Scientist: The target is an ARM repeat superfamily protein from Zea mays, with this sequence: MSRASWAAEGCAGAWAAEKVERALDQRRMKVVEIGGAQELLNVLEGAKDDKTRKETLKALAALSKSEEAAGFLDKVGAYAIVSSTPDSQEYAEIQTYKTSLLTAFDQLKS

The starting antibody Fv, numbered sequentially along each chain, is: VH: QVQLQQPGTELVKPGASVKLSCKASGYDFTSSYMHWVKQRPGQGLEWIGHINLRINIINYNEKFKRMATLTVDKSSSTAYMQLSSLTSEDSAVYYCARANIRGLLAMDYWGQGTSVTVSS VL: EIQMTQTTSSLSASLGDRVTISCRASQDIFSVLNWYQQKPDGTVKLLIYYAKTLQSGVPSRFSGSGSGTDYSLTISNLEQEDIATYFCQQIDYNSSTFGGGTKLEIK

Backbone model:
């Protein structure tokens, strides 16, 4: 749909929203480029307590909103590490973050 | 200093087996991958498989699954690849190469390769 | 299996030239792509990993670019020591594929 009228105000607003989302994706990819994603996976895999698991999964889930970052995580084996992370009664967010991550990885395969 | 030491040459008769060694030094052997790569004369590189030494998982290229077997001796920091039922197509240089688990899967150190010649 | 294609199998250039070697993946590999140099004596060395990151000790005249399915290695200011074959590689936690290689010769 192309519109001269929305090109003035709506297009500027949509362009600004896309610019913000692109900036967020660049930050996510910077974390990947500096090895932060691998470090988070190492912390998750070695975690002994659910608070650490929750915070680490939260960071990974945020990172996975970028398709490129999610693809990197999947290629380095994050699916298995996230799947094997124990659920928690005290921290129900763990199940939510795990589902978000695994869904992101599954969507890459199709 | 990271080093991967391989014998230079192996001569083998058709139908025989050979066990190639790759002795690692200068790093934590058990926190890495050890990969094996084949190169026929004048040809490109083919990935054979690897061992993830931290969790002891082995993965093979399907092409090599029936003839290659990867093992390790952790006490001597040595990786092995046994190749069975050799034919002239198996005459090649075989490299070992490590990847640091924290190094984005890059194969950052390579052995010098073992030249395997299969001839009557 | 992910196929890696280096269309140019052989490349000839002069000292001081800038050359670009291409590599194409059969599907998105999310920039998990490495470049290797194999010298004529068979010695193999990692140059670039994660598409663009220069390995420690590698001269800055080497650079990587690309994303998705299309990647390139650029060598600026060619030197005699750059005579080698260059391979791209995609890799994940359980498999890997190399490109066919590009042999670089100096005129």
């Amino acid at each position: 749909m192309s519109r001269a009228s929305w090109a003035a105000e709506g297009c500027a607003g949509a362009w600004a929203a896309e610019k913000v989302e692109r900036a967020l994706d660049q930050r996510r990819m910077k974390v990947v480029e500096i090895g932060g994603a691998q470090e988070l996976l190492n912390v998750l895999e070695g975690a002994k307590d659910d608070k650490t698991r929750k915070e680490t999964l939260k960071a990974l889930a945020a990172l996975s909103k970028s398709e490129e970052a999610a693809g990197f995580l999947d290629k380095v084996g994050a699916y298995a590490i996230v799947s094997s992370t124990p659920d928690s009664q005290e921290y129900a967010e763990i199940q939510t973050y795990k589902t978000s991550l695994l869904t992101a990885f599954d969507q890459l395969k199709s | 200093q990271v080093q991967l030491q391989q014998p230079g040459t192996e001569l083998v008769k058709p139908g025989a087996s050979v066990k190639l060694s790759c002795k690692a030094s200068g790093y934590d052997f058990t926190s890495s991958y050890m990969h094996w790569v084949k190169q026929r004369p004048g040809q490109g590189l083919e990935w054979i498989g690897h061992i993830n030494l931290r969790i002891n998982i082995i993965n093979y290229n399907e092409k090599f699954k029936r003839m290659a077997t990867l093992t390790v001796d952790k006490s001597s920091s040595t990786a092995y690849m046994q190749l069975s039922s050799l034919t002239s197509e198996d005459s090649a240089v075989y490299y070992c190469a490590r990847a640091n688990i924290r190094g984005l899967l890059a194969m950052d150190y390579w052995g010098q390769g073992t030249s395997v010649t299969v001839s009557s | 299996e992910i196929q890696m294609t280096q269309t140019t199998s052989s490349l000839s250039a002069s000292l001081g030239d800038r050359v670009t070697i291409s590599c194409r993946a059969s599907q998105d590999i999310f920039s998990v792509l490495n470049w290797y140099q194999q010298k004529p004596d068979g010695t193999v060395k990692l140059l670039i990993y994660y598409a663009k990151t220069l390995q420690s000790g590698v001269p800055s005249r080497f650079s990587g670019s690309g994303s998705g399915t299309d990647y390139s290695l650029t060598i600026s200011n060619l030197e005699q020591e750059d005579i080698a074959t260059y391979f791209c590689q995609q890799i994940d936690y359980n498999s890997s594929t190399f490109g066919g290689g590009t042999k670089l010769e100096i005129k």

Colleague: All structures and binding effects here are model predictions, and none is an experimental finding.

Scientist: The first candidate has light-chain Q90I and D92N in CDR-L3. Q90 hydrogen-bonds to target K75, and D92 rests against the same lysine. What happens?

Colleague: Predicted binding is much weaker, and the model cannot place the antibody reliably. Losing a hydrogen-bonding group and a negative charge beside a lysine could both hurt, but their effects can't be separated.

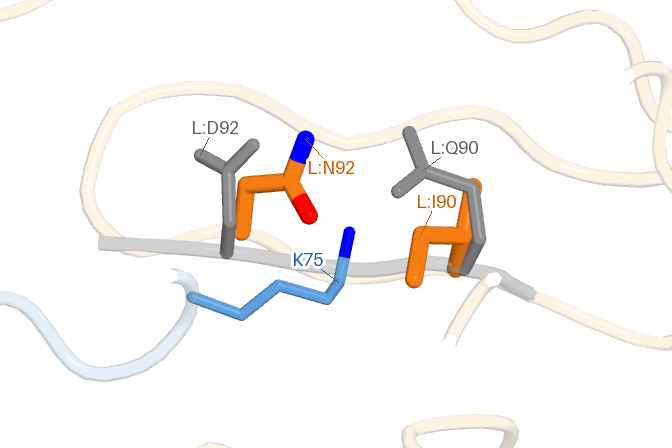
Light-chain Q90I and D92N near target K75, with the variant laid onto the earlier pose, old side chains in gray, new ones in orange and target residues in blue. In every panel, a dashed line is a polar contact in that particular model; the discussion ignores those that don't recur across predictions.

Scientist: What about heavy-chain G103L? That CDR-H3 glycine only grazes target Q38.

Colleague: It ranks far lower, with no dependable binding geometry. The loop may need glycine's backbone freedom, or may lack room for leucine.

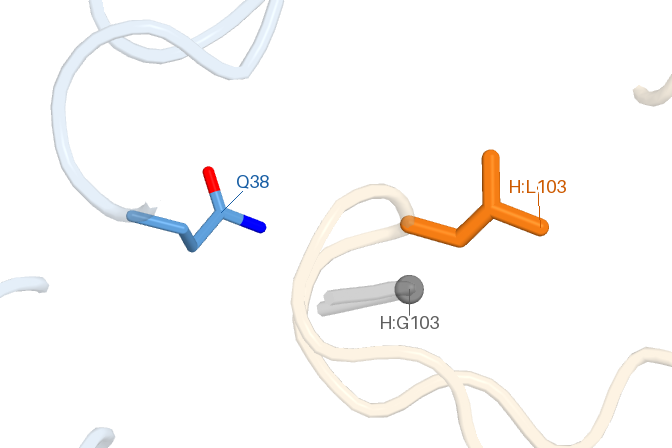
Heavy-chain G103L beside target Q38.

Scientist: Now take heavy-chain L104D with light-chain Y50W. L104 lies against target Q38 and F72 and has a backbone hydrogen bond to Q38. Y50, in CDR-L2, just brushes F72.

Colleague: This is expected to be a weaker binder. W50 meets target G35 and F72, but D104 holds no lasting contact, and heavy-chain I101 loses its own backbone bond to Q38. Aspartate may be a poor neighbor for a phenyl ring, though either mutation could be responsible.

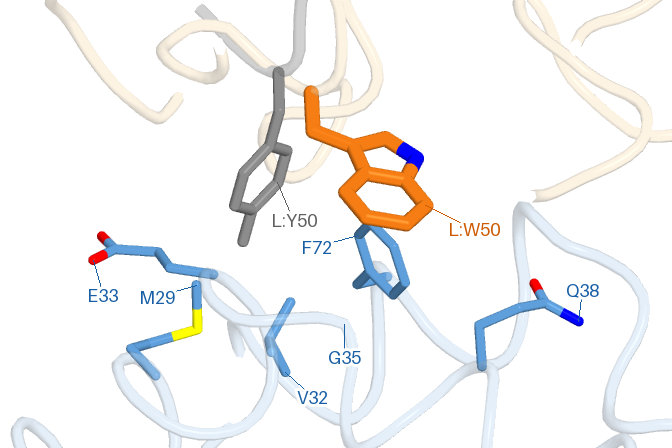
Light-chain Y50W among target V32, E33, G35, Q38 and F72.

Scientist: And light-chain I91V with Y93M? I91 has little contact with target K75. Y93 makes a backbone-to-backbone hydrogen bond with K75 and covers K75, V76 and G77.

Colleague: The pair is predicted to be very damaging, leaving the placement uncertain. Methionine may not replace the flat ring at the end of that target helix, and the smaller valine might also loosen the loop.

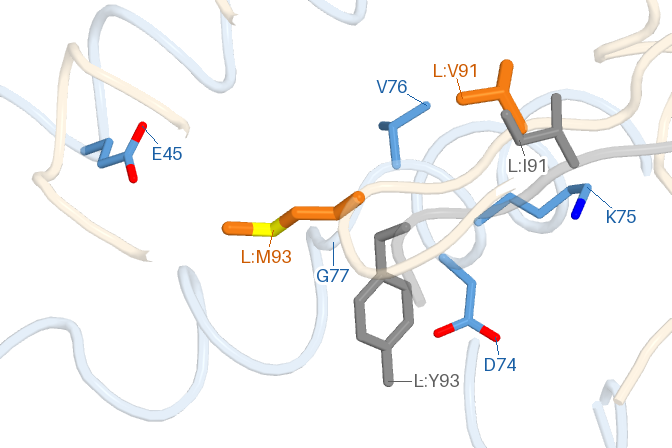
Light-chain I91V and Y93M near target K75, V76 and G77.

Scientist: How does heavy-chain L105F fare? The CDR-H3 leucine sits against target V76.

Colleague: It ranks lower, so the starting design is still the running best. Phenylalanine also contacts V76, and the contacts don't explain the drop.

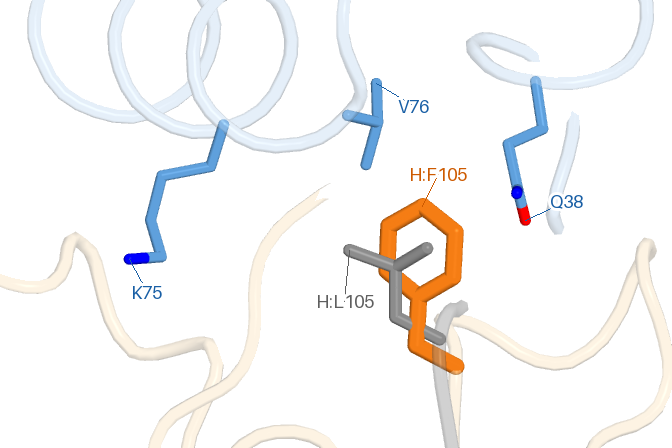
Heavy-chain L105F near target Q38, K75 and V76.

Scientist: Suppose we combine heavy-chain I101F and light-chain V32L. I101 has that backbone bond to target Q38, while V32, in CDR-L1, touches target F72 and K75.

Colleague: Predicted binding is stronger, and both mutations enter the running best. F101 reaches target L41, E45, V76 and I81, and L32 adds V76 to its contacts. Heavy-chain Y33 and N52 gain hydrogen bonds to E45, and heavy-chain R54 now lies against it. In exchange, the backbone bonds to Q38 disappear, as do the light-chain Q90 bond to K75 and the light-chain F30 contact with target L108. Fuller hydrophobic packing and more partners for E45 probably outweigh those losses, but neither mutation can be credited alone.

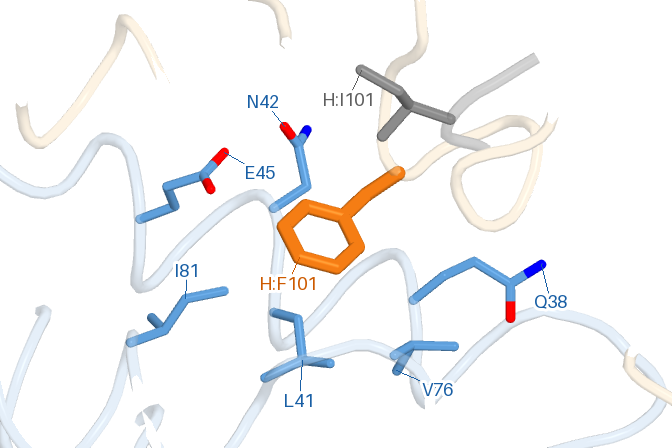
Heavy-chain I101F among target Q38, L41, N42, E45, V76 and I81.

Scientist: On that background, light-chain D92 both contacts target K75 and forms a salt bridge with it. What does D92Y do?

Colleague: It is expected to be a much weaker binder, without a trustworthy docking position. Tyrosine cannot form the salt bridge, so the negative charge likely matters, though the extra bulk could also interfere.

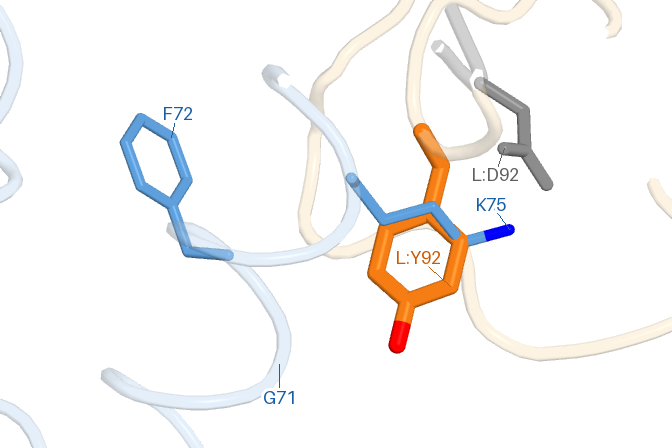
Light-chain D92Y near target G71, F72 and K75, with the variant laid onto the earlier pose.

Scientist: What about light-chain Y93A? The tyrosine keeps its backbone bond to target K75 and now lies over V76, G77 and A80.

Colleague: That ranks far lower, and no reliable complex emerges. Alanine could in principle make the same backbone bond, which suggests that the side chain is needed too.

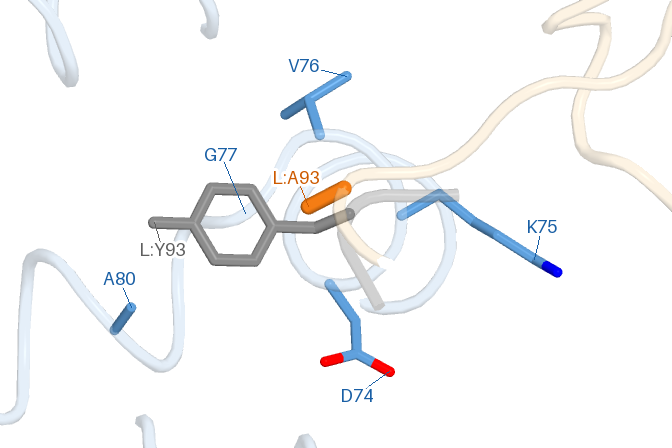
Light-chain Y93A near target K75, V76, G77 and A80.

Scientist: Consider heavy-chain F101Y with light-chain D92N. F101 contacts target L41, E45, V76 and I81, and D92 pairs with K75.

Colleague: Predicted binding is far weaker, and the antibody's position is unresolved. Every candidate lacking the aspartate fares badly, so the lost charge is a reasonable suspect. The added hydroxyl at 101 can't be judged separately.

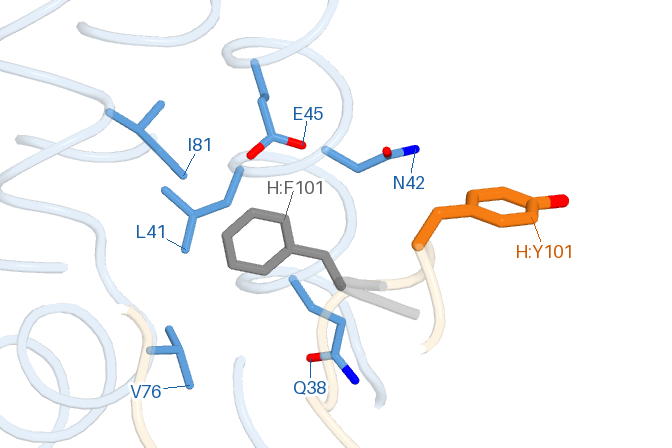
Heavy-chain F101Y near target L41, E45, V76 and I81, with the variant laid onto the earlier pose.

Scientist: And light-chain Y93W, putting a larger ring where tyrosine meets target V76, G77 and A80?

Colleague: It is predicted to be severely damaging, again with an uncertain pose. Taken with the alanine and methionine candidates, this suggests that the site suits tyrosine's particular shape or hydroxyl, and that an aromatic ring alone isn't enough.

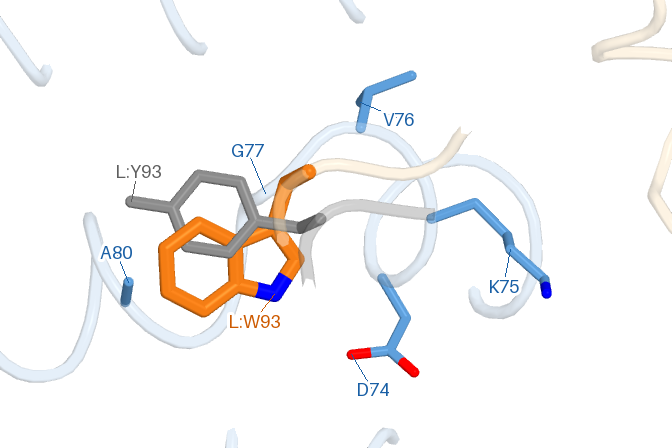
Light-chain Y93W near target K75, V76, G77 and A80.

Scientist: Next comes heavy-chain F101E with light-chain F30L. F101 still contacts target L41, E45, V76 and I81, while F30, in CDR-L1, touches target E68, G71 and K75.

Colleague: This ranks higher, and both mutations are carried forward. L30 settles against target E68 and F72, whereas E101 only skims N42. Heavy-chain R54 loses a hydrogen bond to N42, and light-chain D92 loses its packing against K75 but keeps the salt bridge. Leucine may fit better beside F72, yet the contacts don't really explain the gain. The ring at 101 is evidently dispensable in this combination.

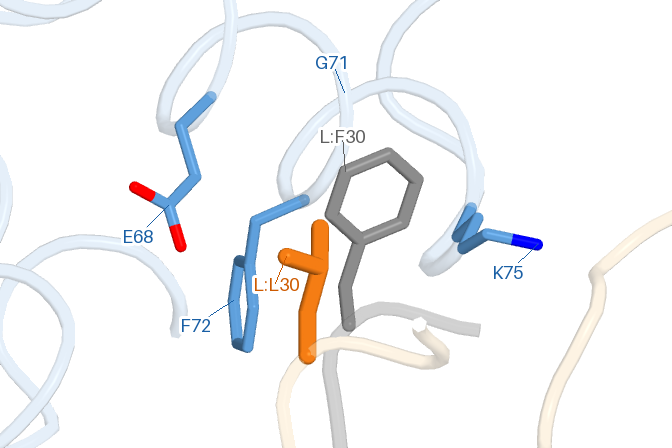
Light-chain F30L near target E68, G71, F72 and K75.

Scientist: What of heavy-chain I57R with light-chain L30Y? I57, in CDR-H2, sits at the fringe of target A80 and S84, and L30 contacts E68 and F72.

Colleague: Expect a much weaker binder, which the model cannot dock with confidence. A long, charged arginine might not suit that uncharged patch, or tyrosine might crowd F72. This pair can't tell us which.

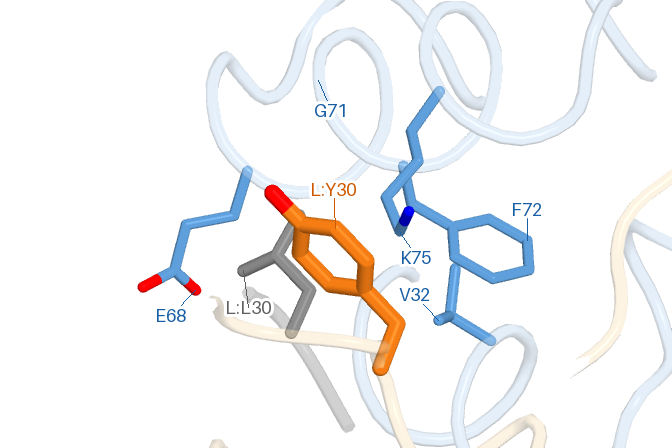
Light-chain L30Y near target E68, G71, F72 and K75.

Scientist: How about heavy-chain L104Y? In the running best, that leucine makes only glancing contact with target N42 and E45.

Colleague: The mutation is predicted to be advantageous and joins the running best. Y104 lies against target Q38 and restores the backbone hydrogen bond to it. Light-chain Y50 gains a hydrogen bond to the backbone of target V32 and contact with E33, although heavy-chain R102 loses a salt bridge with target E39. The ring probably seats CDR-H3 against Q38 in a way that also positions CDR-L2. With the aspartate candidate, that hints at a preference for a large, uncharged side chain.

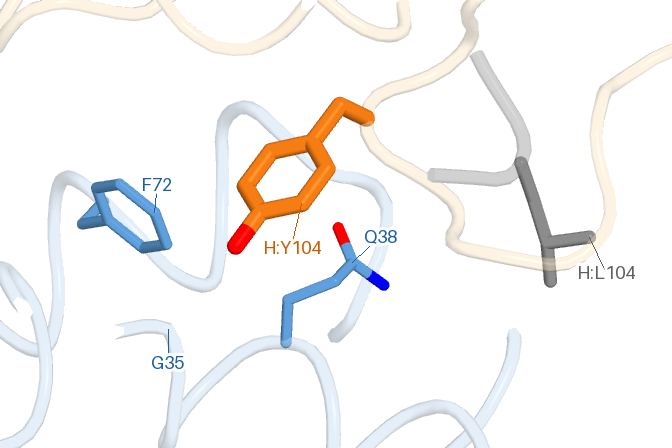
Heavy-chain L104Y near target G35, Q38 and F72, with the old binder laid onto the new pose.

Scientist: What does heavy-chain I57R do by itself? The isoleucine is still only lightly in touch with target A80 and S84.

Colleague: It ranks far lower, with no well-defined pose. Arginine alone is enough for a large drop, so the earlier pair says little about light-chain L30Y. Its length or charge may disturb that edge of the interface, or CDR-H2 itself.

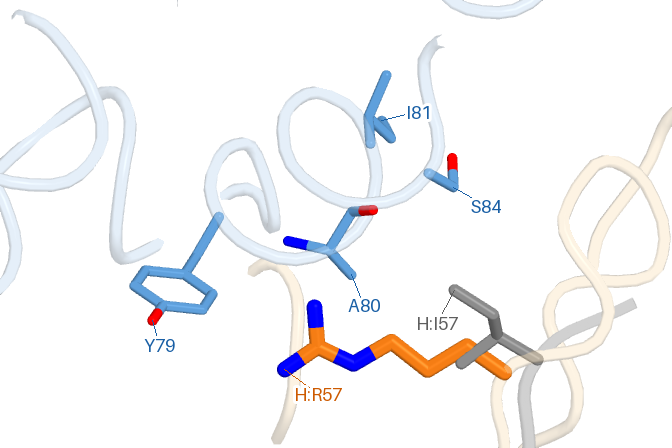
Heavy-chain I57R near target Y79, A80, I81 and S84, with the variant laid onto the earlier pose.

Scientist: And light-chain Y50N? The tyrosine hydrogen-bonds to the backbone of target V32 and E33, and rests against E33 and F72.

Colleague: Predicted binding is much weaker. N50 bonds to target Q38 instead, while heavy-chain Y104 and R102 lose their backbone bonds to Q38 and N42. There are gains: heavy-chain R54 bonds to N42, I55 meets A80, and R102 regains E39. Light-chain D28 also escapes the like charge of target E68. None of that compensates, probably because asparagine lacks tyrosine's reach and packing surface.

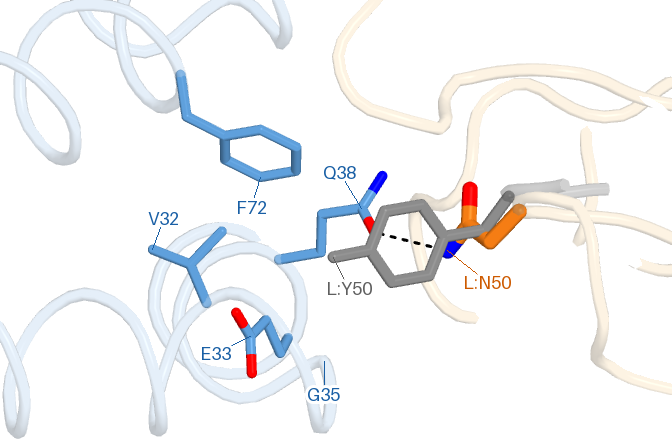
Light-chain Y50N among target V32, E33, G35, Q38 and F72.

Scientist: Which design comes out best overall?

Colleague: The one with heavy-chain I101E and L104Y and light-chain F30L and V32L. It ranks far higher than the start, and its predicted interface is confident. Its sequence is: VH: QVQLQQPGTELVKPGASVKLSCKASGYDFTSSYMHWVKQRPGQGLEWIGHINLRINIINYNEKFKRMATLTVDKSSSTAYMQLSSLTSEDSAVYYCARANERGYLAMDYWGQGTSVTVSS VL: EIQMTQTTSSLSASLGDRVTISCRASQDILSLLNWYQQKPDGTVKLLIYYAKTLQSGVPSRFSGSGSGTDYSLTISNLEQEDIATYFCQQIDYNSSTFGGGTKLEIK

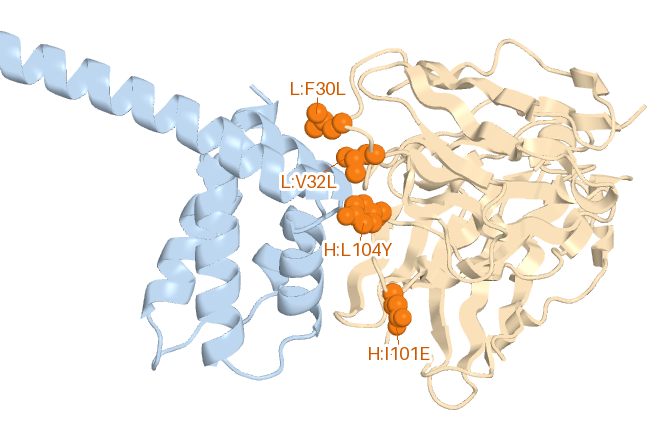
The whole final complex, with the target in pale blue, the binder in pale orange and side chains that differ from the start as orange spheres.

Scientist: So what does this target want from a binder?

Colleague: The predictions favor aliphatic packing around target F72 and V76, supplied by leucines at light-chain 30 and 32 and heavy-chain 105. Target K75 pairs with an aspartate at light-chain 92, and E45 with heavy-chain R54 and the hydrogen-bonding Y33 and N52. Tyrosine is favored at light-chain 93 over target G77 and A80, at light-chain 50 beside target V32 and E33, and at heavy-chain 104 against Q38.

The predictions argue against replacing those tyrosines, removing the charge at light-chain 92, or putting phenylalanine at heavy-chain 105. Heavy-chain 101 takes quite different side chains, but sparse contact doesn't make a position free to change: leucine at heavy-chain G103 and arginine at heavy-chain I57 are both predicted to be very damaging.